User: What chemical problem does this site on the HicB-like antitoxin, a bacterial protein, pose for an antibody?

Model: Acidic side chains crowd around small nonpolar patches on helices, strands and loops, so a binder must accommodate both. All structures and binding outcomes here are computational predictions from modelled interfaces, not measurements.

User: Here are the sequences.

Target: MRYPIVVHKDSDSDYGVTVPDIPGCFSAGDTLDTAIENAIEAIECHVEGLLIDGEDIPQPGFAEVHHQNPDFEGGTWAIASVDLSKLSGKAKRINITVPERLLTKIDAKATELGENRSNFLVTAAMEYMSKSV

Starting antibody Fv: VH: EVQLQESGPSLVKPSQTLSLTCSVTGDLNFRIYLSWIRKFPGNKLEYMGYISSRGGTYYHPSLKSRISITRDTSKNQYYLQLNSVTTEDTATYYCARNTLRYWGQGTSVTVSS VL: DIVLTQSPATLSVTPGDSVSLSCRASQSIYNYLHWYQQKSHESPRLLIKYASESMSGIPSRFSGSGSGTDFTLSINSVETEDFGMYFCQQLKQENFTFGGGTKLEIK

This is the structural model for those sequences.
């Protein structure tokens, strides 16, 4: 997900950041780089909270539309990239039944790839679900 | 099922520091922005500020000289300190998380000599 | 700062009546407005987000409308559990100003 952000600074303040497509999402920093970095974290935290609460995630709008808004006049525009796959909720412990010989092969392959059993199984399931029908 | 519970003194004398705790319980596998809000007699609400998941803070400009919001992540506790209180600080104090969708039950504080 | 003015301050109704609560902003806040309900001895509850979007689990008799500076919370066929305080809140500025509230009470 790529959210437009607008950075502004008054002469006597830190850099402030507004996220036009996520109302109520703000950040700041003492440099432009830290303001942008803090904006990415603020977006991630805000979106994560919405997911936990069962809310829809605001879709990014077009930066060109926001550029026409006089409230953002004079700001510096950037794009914040947010990886939603890293915002997954709490891991849930489950129990499954696997034939003993197959489990031995699973564990051996996971070890060969430098993964634990759980990560191996999750990766395999994701790959299987991505196949075309 | 993240739960918020405010605690602290119900009576504070003028010029003292008001200190409140918000305890967060339940499954905490996600980042929390924790906000403080107060409700005055007469039903006026005031947003006081927040602490971010990285410990960064925002304070309402009218409170900036007197307010401190801190946390202890090992205890899942968040703290409000308001210095040099007056009778004008008498209110019910709430903590709320992230989108202000979930609020604690509130704790009433009276500032009186 | 953005000022939110709620009217009326008190609204006395009989259960079954339909009512509208007003919130006016001192400048355009687009649709960046939340509505909260607070019943006696309870915490505020978010009813309507972004002026018109009902939160999950909110009865369908509640609806929000408006944009810019004029916003309305409507309650069709008020029920006895609806009595309490109603607040609007802006999300355009980081200070998150609230309106002064409307008390909905039984006539």
């Amino acid at each position: 997900m790529r959210y437009p952000i607008v950075v502004h600074k008054d002469s006597d303040s830190d850099y402030g950041v507004t996220v036009p497509d996520i109302p109520g999402c703000f950040s700041a920093g003492d440099t432009l780089d830290t303001a942008i970095e803090n904006a990415i974290e603020a977006i991630e935290c805000h979106v994560e909270g919405l997911l936990i609460d069962g809310e829809d995630i605001p879709q990014p709008g077009f930066a060109e539309v926001h550029h026409q808004n006089p409230d953002f006049e004079g700001g510096t525009w950037a794009i914040a990239s947010v990886d939603l796959s890293k915002l997954s909720g709490k891991a849930k412990r489950i129990n499954i039944t696997v034939p003993e010989r197959l489990l031995t092969k699973i564990d051996a392959k996971a070890t060969e790839l430098g993964e634990n059993r759980s990560n191996f199984l999750v990766t395999a399931a994701m790959e299987y679900m991505s196949k075309s029908v | 099922e993240v739960q918020l519970q405010e605690s602290g003194p119900s009576l504070v004398k003028p010029s003292q520091t008001l200190s409140l705790t918000c305890s967060v319980t339940g499954d905490l596998n996600f980042r929390i922005y924790l906000s403080w809000i107060r409700k005055f007699p007469g039903n006026k609400l005031e947003y006081m500020g927040y602490i971010s998941s990285r410990g960064g803070t925002y304070y309402h400009p009218s409170l900036k000289s007197r307010i401190s919001i801190t946390r202890d992540t090992s205890k899942n506790q968040y703290y409000l300190q308001l210095n040099s209180v007056t009778t004008e600080d008498t209110a019910t104090y709430y903590c709320a998380r992230n989108t202000l969708r979930y609020w604690g039950q509130g704790t009433s504080v009276t500032v009186s000599s | 700062d953005i000022v939110l003015t709620q009217s009326p301050a008190t609204l006395s109704v009989t259960p079954g009546d339909s009512v509208s609560l007003s919130c006016r902003a001192s400048q355009s806040i687009y649709n960046y407005l939340h509505w909260y309900q607070q019943k006696s001895h309870e915490s505020p509850r978010l009813l309507i987000k972004y002026a018109s979007e009902s939160m999950s689990g909110i009865p369908s008799r509640f609806s929000g409308s408006g944009s810019g500076t004029d916003f309305t919370l409507s309650i069709n066929s008020v029920e006895t559990e609806d009595f309490g305080m109603y607040f609007c809140q802006q999300l355009k500025q980081e200070n998150f100003t609230f309106g002064g509230g409307t008390k909905l009470e039984i006539k």

Model: H: and L: mark heavy- and light-chain residues, and unprefixed residues belong to the target. Numbering is sequential along each chain. Each mutant is compared with the baseline, the best design so far.

User: What do H:T99→N and L:L91→F do?

Model: The mutant ranks better and becomes the baseline. In CDR-H3, H:N99 rests against H46, giving up threonine's contact with L50 and hydrogen bond to D53, while H:R101 and H:Y102 form new polar links to D53. In CDR-L3, L:F91 still covers P23 and G24 but loses a backbone hydrogen bond. Neither replacement can be credited alone.

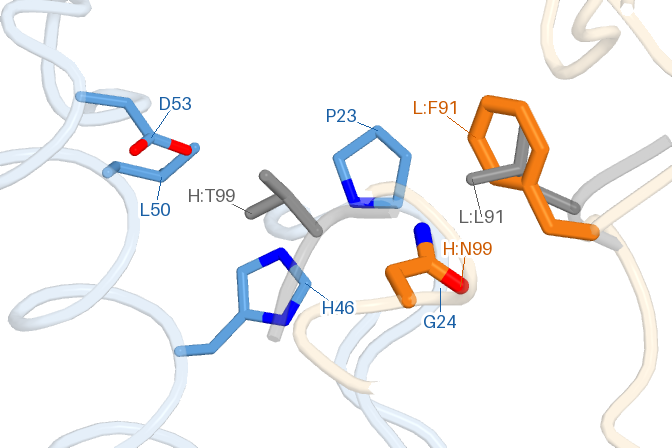
H:T99→N and L:L91→F near P23, G24, H46 and D53, with old side chains gray, new ones orange and target residues blue. Throughout, dashed lines are the polar contacts of just the one model drawn; a bond that most other predictions lack is treated as absent in the text.

User: And H:S53→R?

Model: It is predicted to boost binding and is kept. This CDR-H2 position trades a hydrogen bond to E41 for a salt bridge, suggesting that positive charge suits the acidic helix. L:Y50 also gains a hydrogen bond to E55.

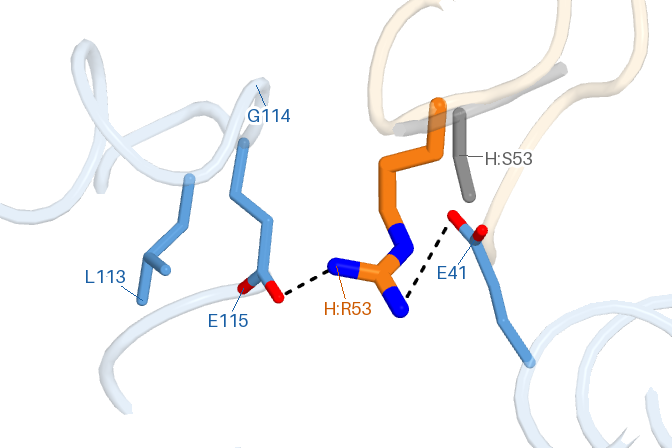
H:S53→R near E41, with the old binder laid onto the new pose.

User: What about H:F30→R with L:Y32→V?

Model: They rank far worse, so the baseline stays. H:F30 has no stable contact in the baseline, while L:Y32 lies against P23. Valine may cover that proline poorly, but the mutant cannot be placed reliably enough for contacts to explain the result.

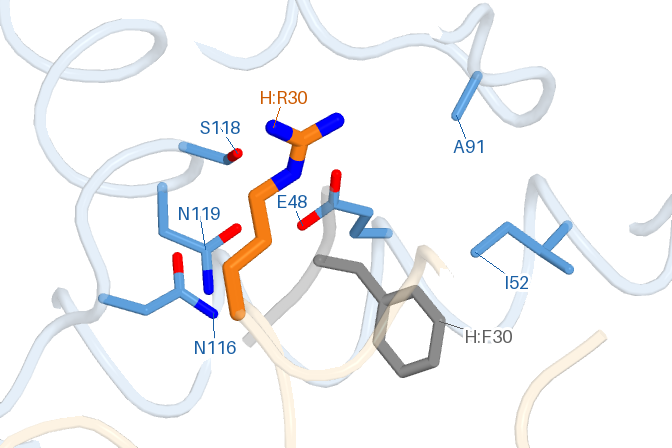
H:F30→R near E48 and I52, with the mutant laid onto the earlier pose.

User: How do H:R53→D and L:Y50→G fare?

Model: They are predicted to diminish binding sharply and are dropped. H:D53 keeps only a backbone hydrogen bond to E41, and like charges probably repel where there was a salt bridge. In CDR-L2, glycine loses tyrosine's contacts with P23 and E55.

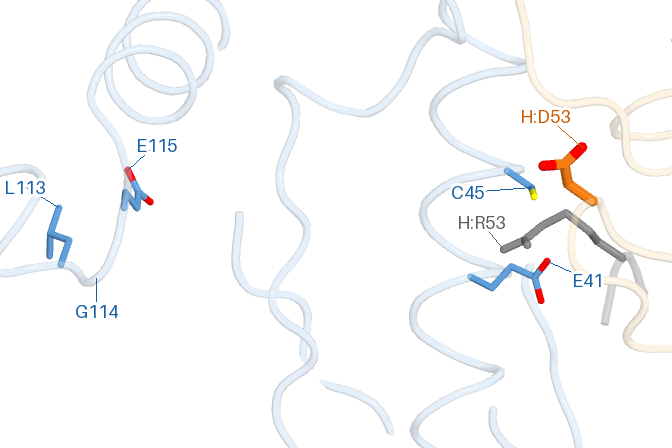
H:R53→D near E41 and C45.

User: And H:Y33→M?

Model: This mutant ranks far worse and is discarded. The CDR-H1 tyrosine sits against A42 and C45, whereas methionine finds no lasting contact. Its flexible chain may settle poorly on this patch.

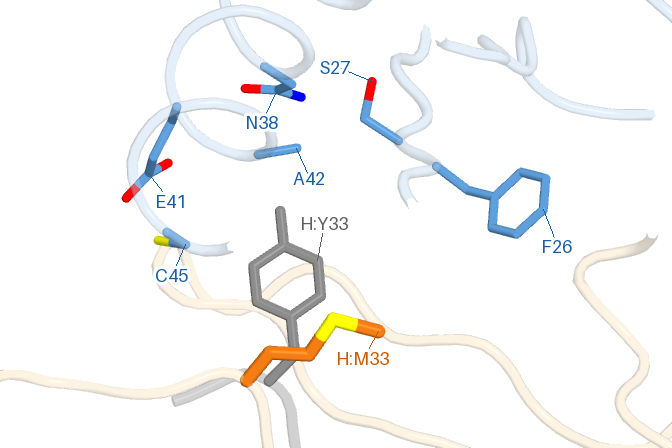
H:Y33→M near A42 and C45.

User: What happens with H:F30→E and H:Y50→E?

Model: The ranking is essentially unchanged, and the baseline stands. H:E30 picks up contact with I52. In CDR-H2, H:Y50 only grazes F26, S27 and A28, and glutamate grazes F26, so there may be little to lose.

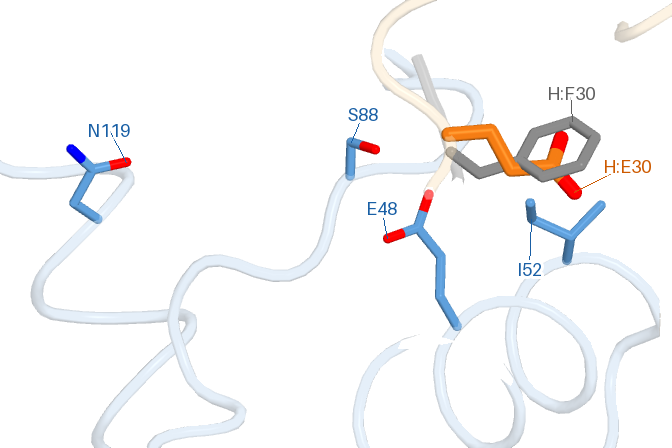
H:F30→E near E48 and I52.

User: What about H:R31→K, H:R53→A and H:R54→F?

Model: Together they are predicted to destabilize the complex greatly and are not kept. Their salt bridges to E48, E41 and E37, respectively, all vanish, although H:K31 still touches C45 and H:F54 touches E41. Lost charge pairing is the likely cost, and lysine does not reproduce arginine's bridge despite its charge.

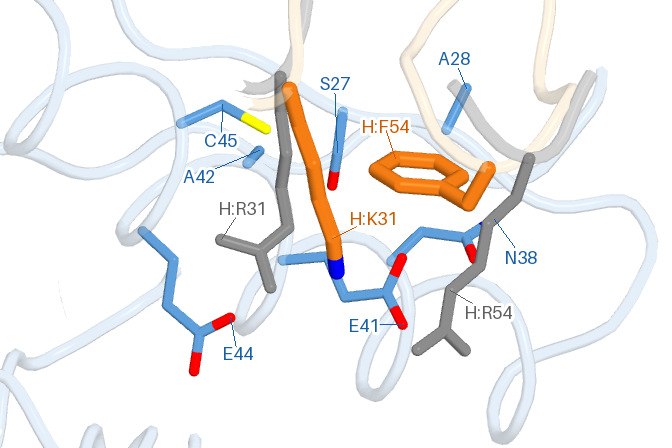
H:R31→K and H:R54→F near E41, E44 and C45.

User: And L:Y50→F with L:F91→L?

Model: The pair ranks worse, leaving the baseline in place. L:F50 still meets P23 but lacks the hydroxyl that bonds to E55. L:L91 touches G24 without reaching P23. Either loss could matter.

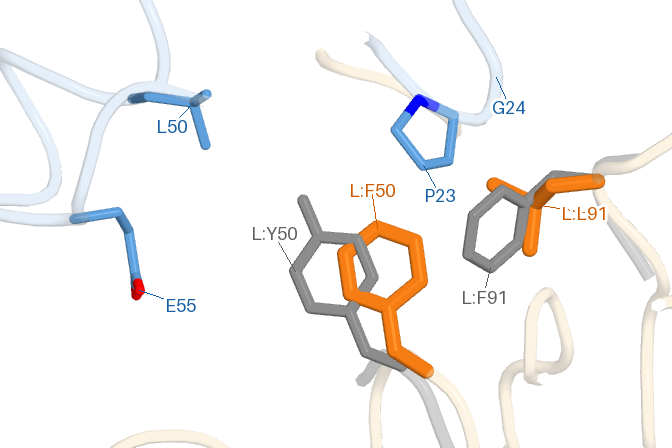
L:Y50→F and L:F91→L near P23, G24 and E55.

User: How about H:F30→W, H:Y102→D and L:Y50→G?

Model: Predicted binding diminishes, so none is retained. H:W30 gains contact with I52, but H:D102 loses tyrosine's packing and hydrogen bond with D53, and L:G50 lets go of P23 and E55. The H:R101 bridge to E55 also breaks. These losses probably outweigh the gain.

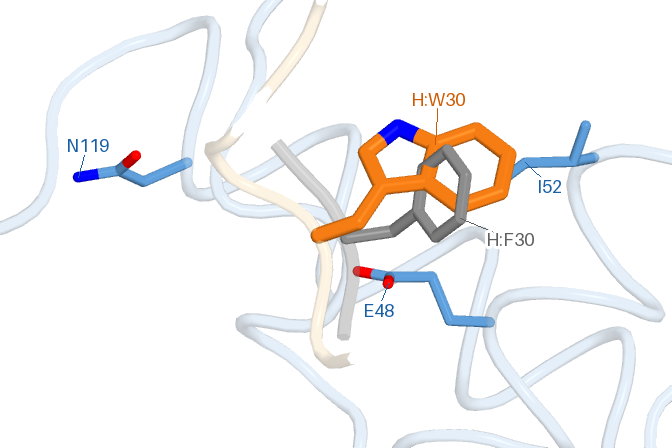
H:F30→W near E48 and I52.

User: What do H:N29→H and L:Y50→K do?

Model: They rank worse and are set aside. Both asparagine and histidine merely brush E48. L:K50 forms a salt bridge to E55 but abandons P23, and L:E53 ends up near the like-charged E55. A new salt bridge apparently need not repay such costs.

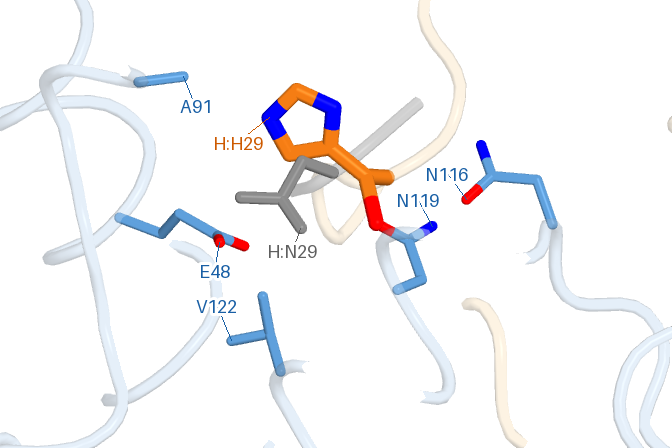
H:N29→H near E48 and A91.

User: And H:N99→L, L:Y30→N and L:E94→I?

Model: The prediction is a strongly destabilized complex, so the baseline holds. H:L99 packs against H46, which asparagine only skims in this comparison, and L:I94 preserves contact with F26. The clearest loss is in CDR-L1, where the shorter L:N30 misses tyrosine's hydrogen bonds to N69 and D71, though its share is uncertain.

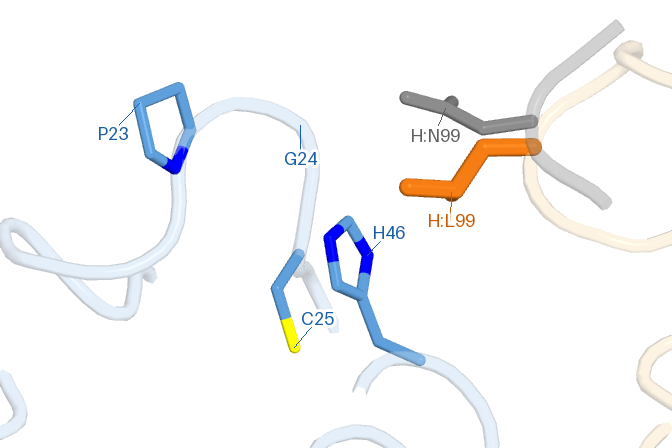
H:N99→L near P23, G24 and H46.

User: What about H:F30→Y with H:S52→L?

Model: They are predicted to stabilize the complex, and both enter the baseline. H:Y30 only brushes E48, but H:L52 nestles against N38 and E41, where serine hardly reached E41. H:Y33 gains contact with H46, H:Y50 bonds to the F26 backbone, and H:R54 bridges to E44. A closer fit along the helix plausibly helps, though neither replacement is isolated.

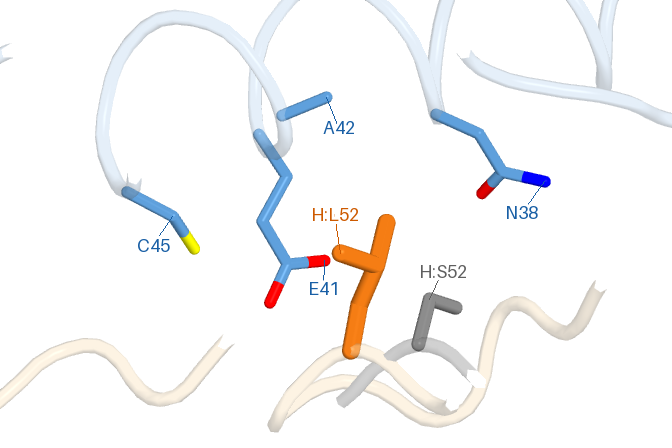
H:S52→L near N38, E41 and A42.

User: How do H:Y33→S and L:K49→T fare?

Model: This mutant ranks worse and is dropped. H:Y33 bonds to the F26 backbone and covers A42, C45 and H46, while serine scarcely reaches C45. In the framework, L:T49 loses lysine's salt bridge to E55. New polar contacts elsewhere apparently do not compensate.

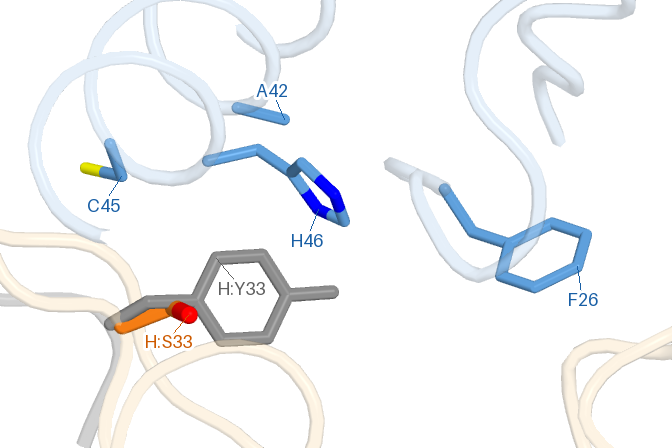
H:Y33→S near F26, A42, C45 and H46.

User: And H:L28→T, H:Y33→L and L:E94→Q?

Model: They are predicted to boost binding and form the new baseline. Neither H:L28 nor H:T28 makes steady contact. H:L33 keeps only C45, which methionine and serine fail to hold firmly. L:Q94 stays on F26 while shedding a negative charge, and H:N98 gains a hydrogen bond to D53. The contacts do not fully explain the gain, but tyrosine at H:33 is dispensable in this combination.

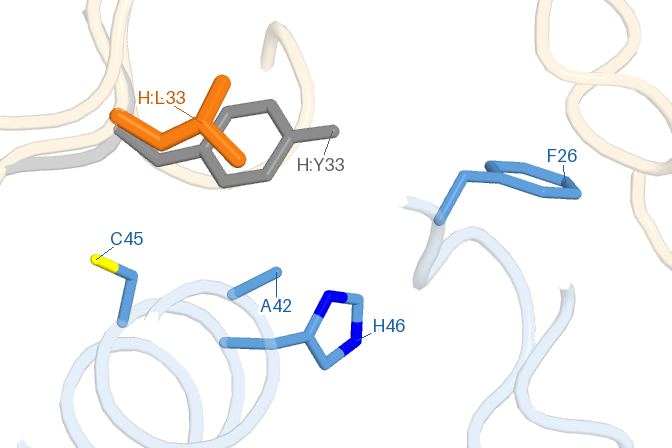
H:Y33→L near F26, A42, C45 and H46.

User: Which design is best overall?

Model: That mutant, which ranks far better than the start and has a confidently predicted interface. It carries H:L28→T, H:F30→Y, H:Y33→L, H:S52→L, H:S53→R, H:T99→N, L:L91→F and L:E94→Q.

Its sequence: VH: EVQLQESGPSLVKPSQTLSLTCSVTGDTNYRILLSWIRKFPGNKLEYMGYILRRGGTYYHPSLKSRISITRDTSKNQYYLQLNSVTTEDTATYYCARNNLRYWGQGTSVTVSS VL: DIVLTQSPATLSVTPGDSVSLSCRASQSIYNYLHWYQQKSHESPRLLIKYASESMSGIPSRFSGSGSGTDFTLSINSVETEDFGMYFCQQFKQQNFTFGGGTKLEIK

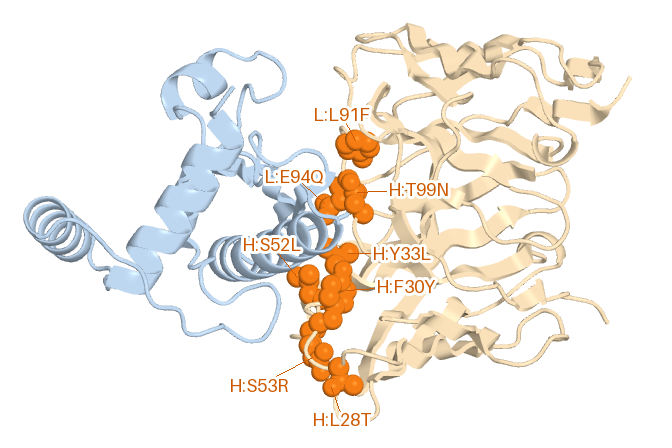
The whole final complex, with the target pale blue, the binder pale orange and side chains that differ from the start as orange spheres.

User: What does this target want from a binder?

Model: The predictions favor arginines at H:31, H:53 and H:54 along the acidic helix. In the final model, H:R31 pairs with E48 and H:R54 with E41 and E44, while H:R53 holds E41 by a backbone hydrogen bond. D53 and E55 take positive and hydrogen-bonding partners: H:R101, L:K49, H:N98 and H:Y102.

Nonpolar contact is favored too, with leucine at H:52, leucine or tyrosine at H:33 against C45, and rings at L:32, L:50 and L:91 around P23. L:Y30 supplies hydrogen bonds to N69 and D71.

The predictions disfavor methionine at H:33 and, judging from combined replacements, acids at H:53 or H:102, loss of the arginines, and smaller side chains in place of the light chain's contacting aromatics.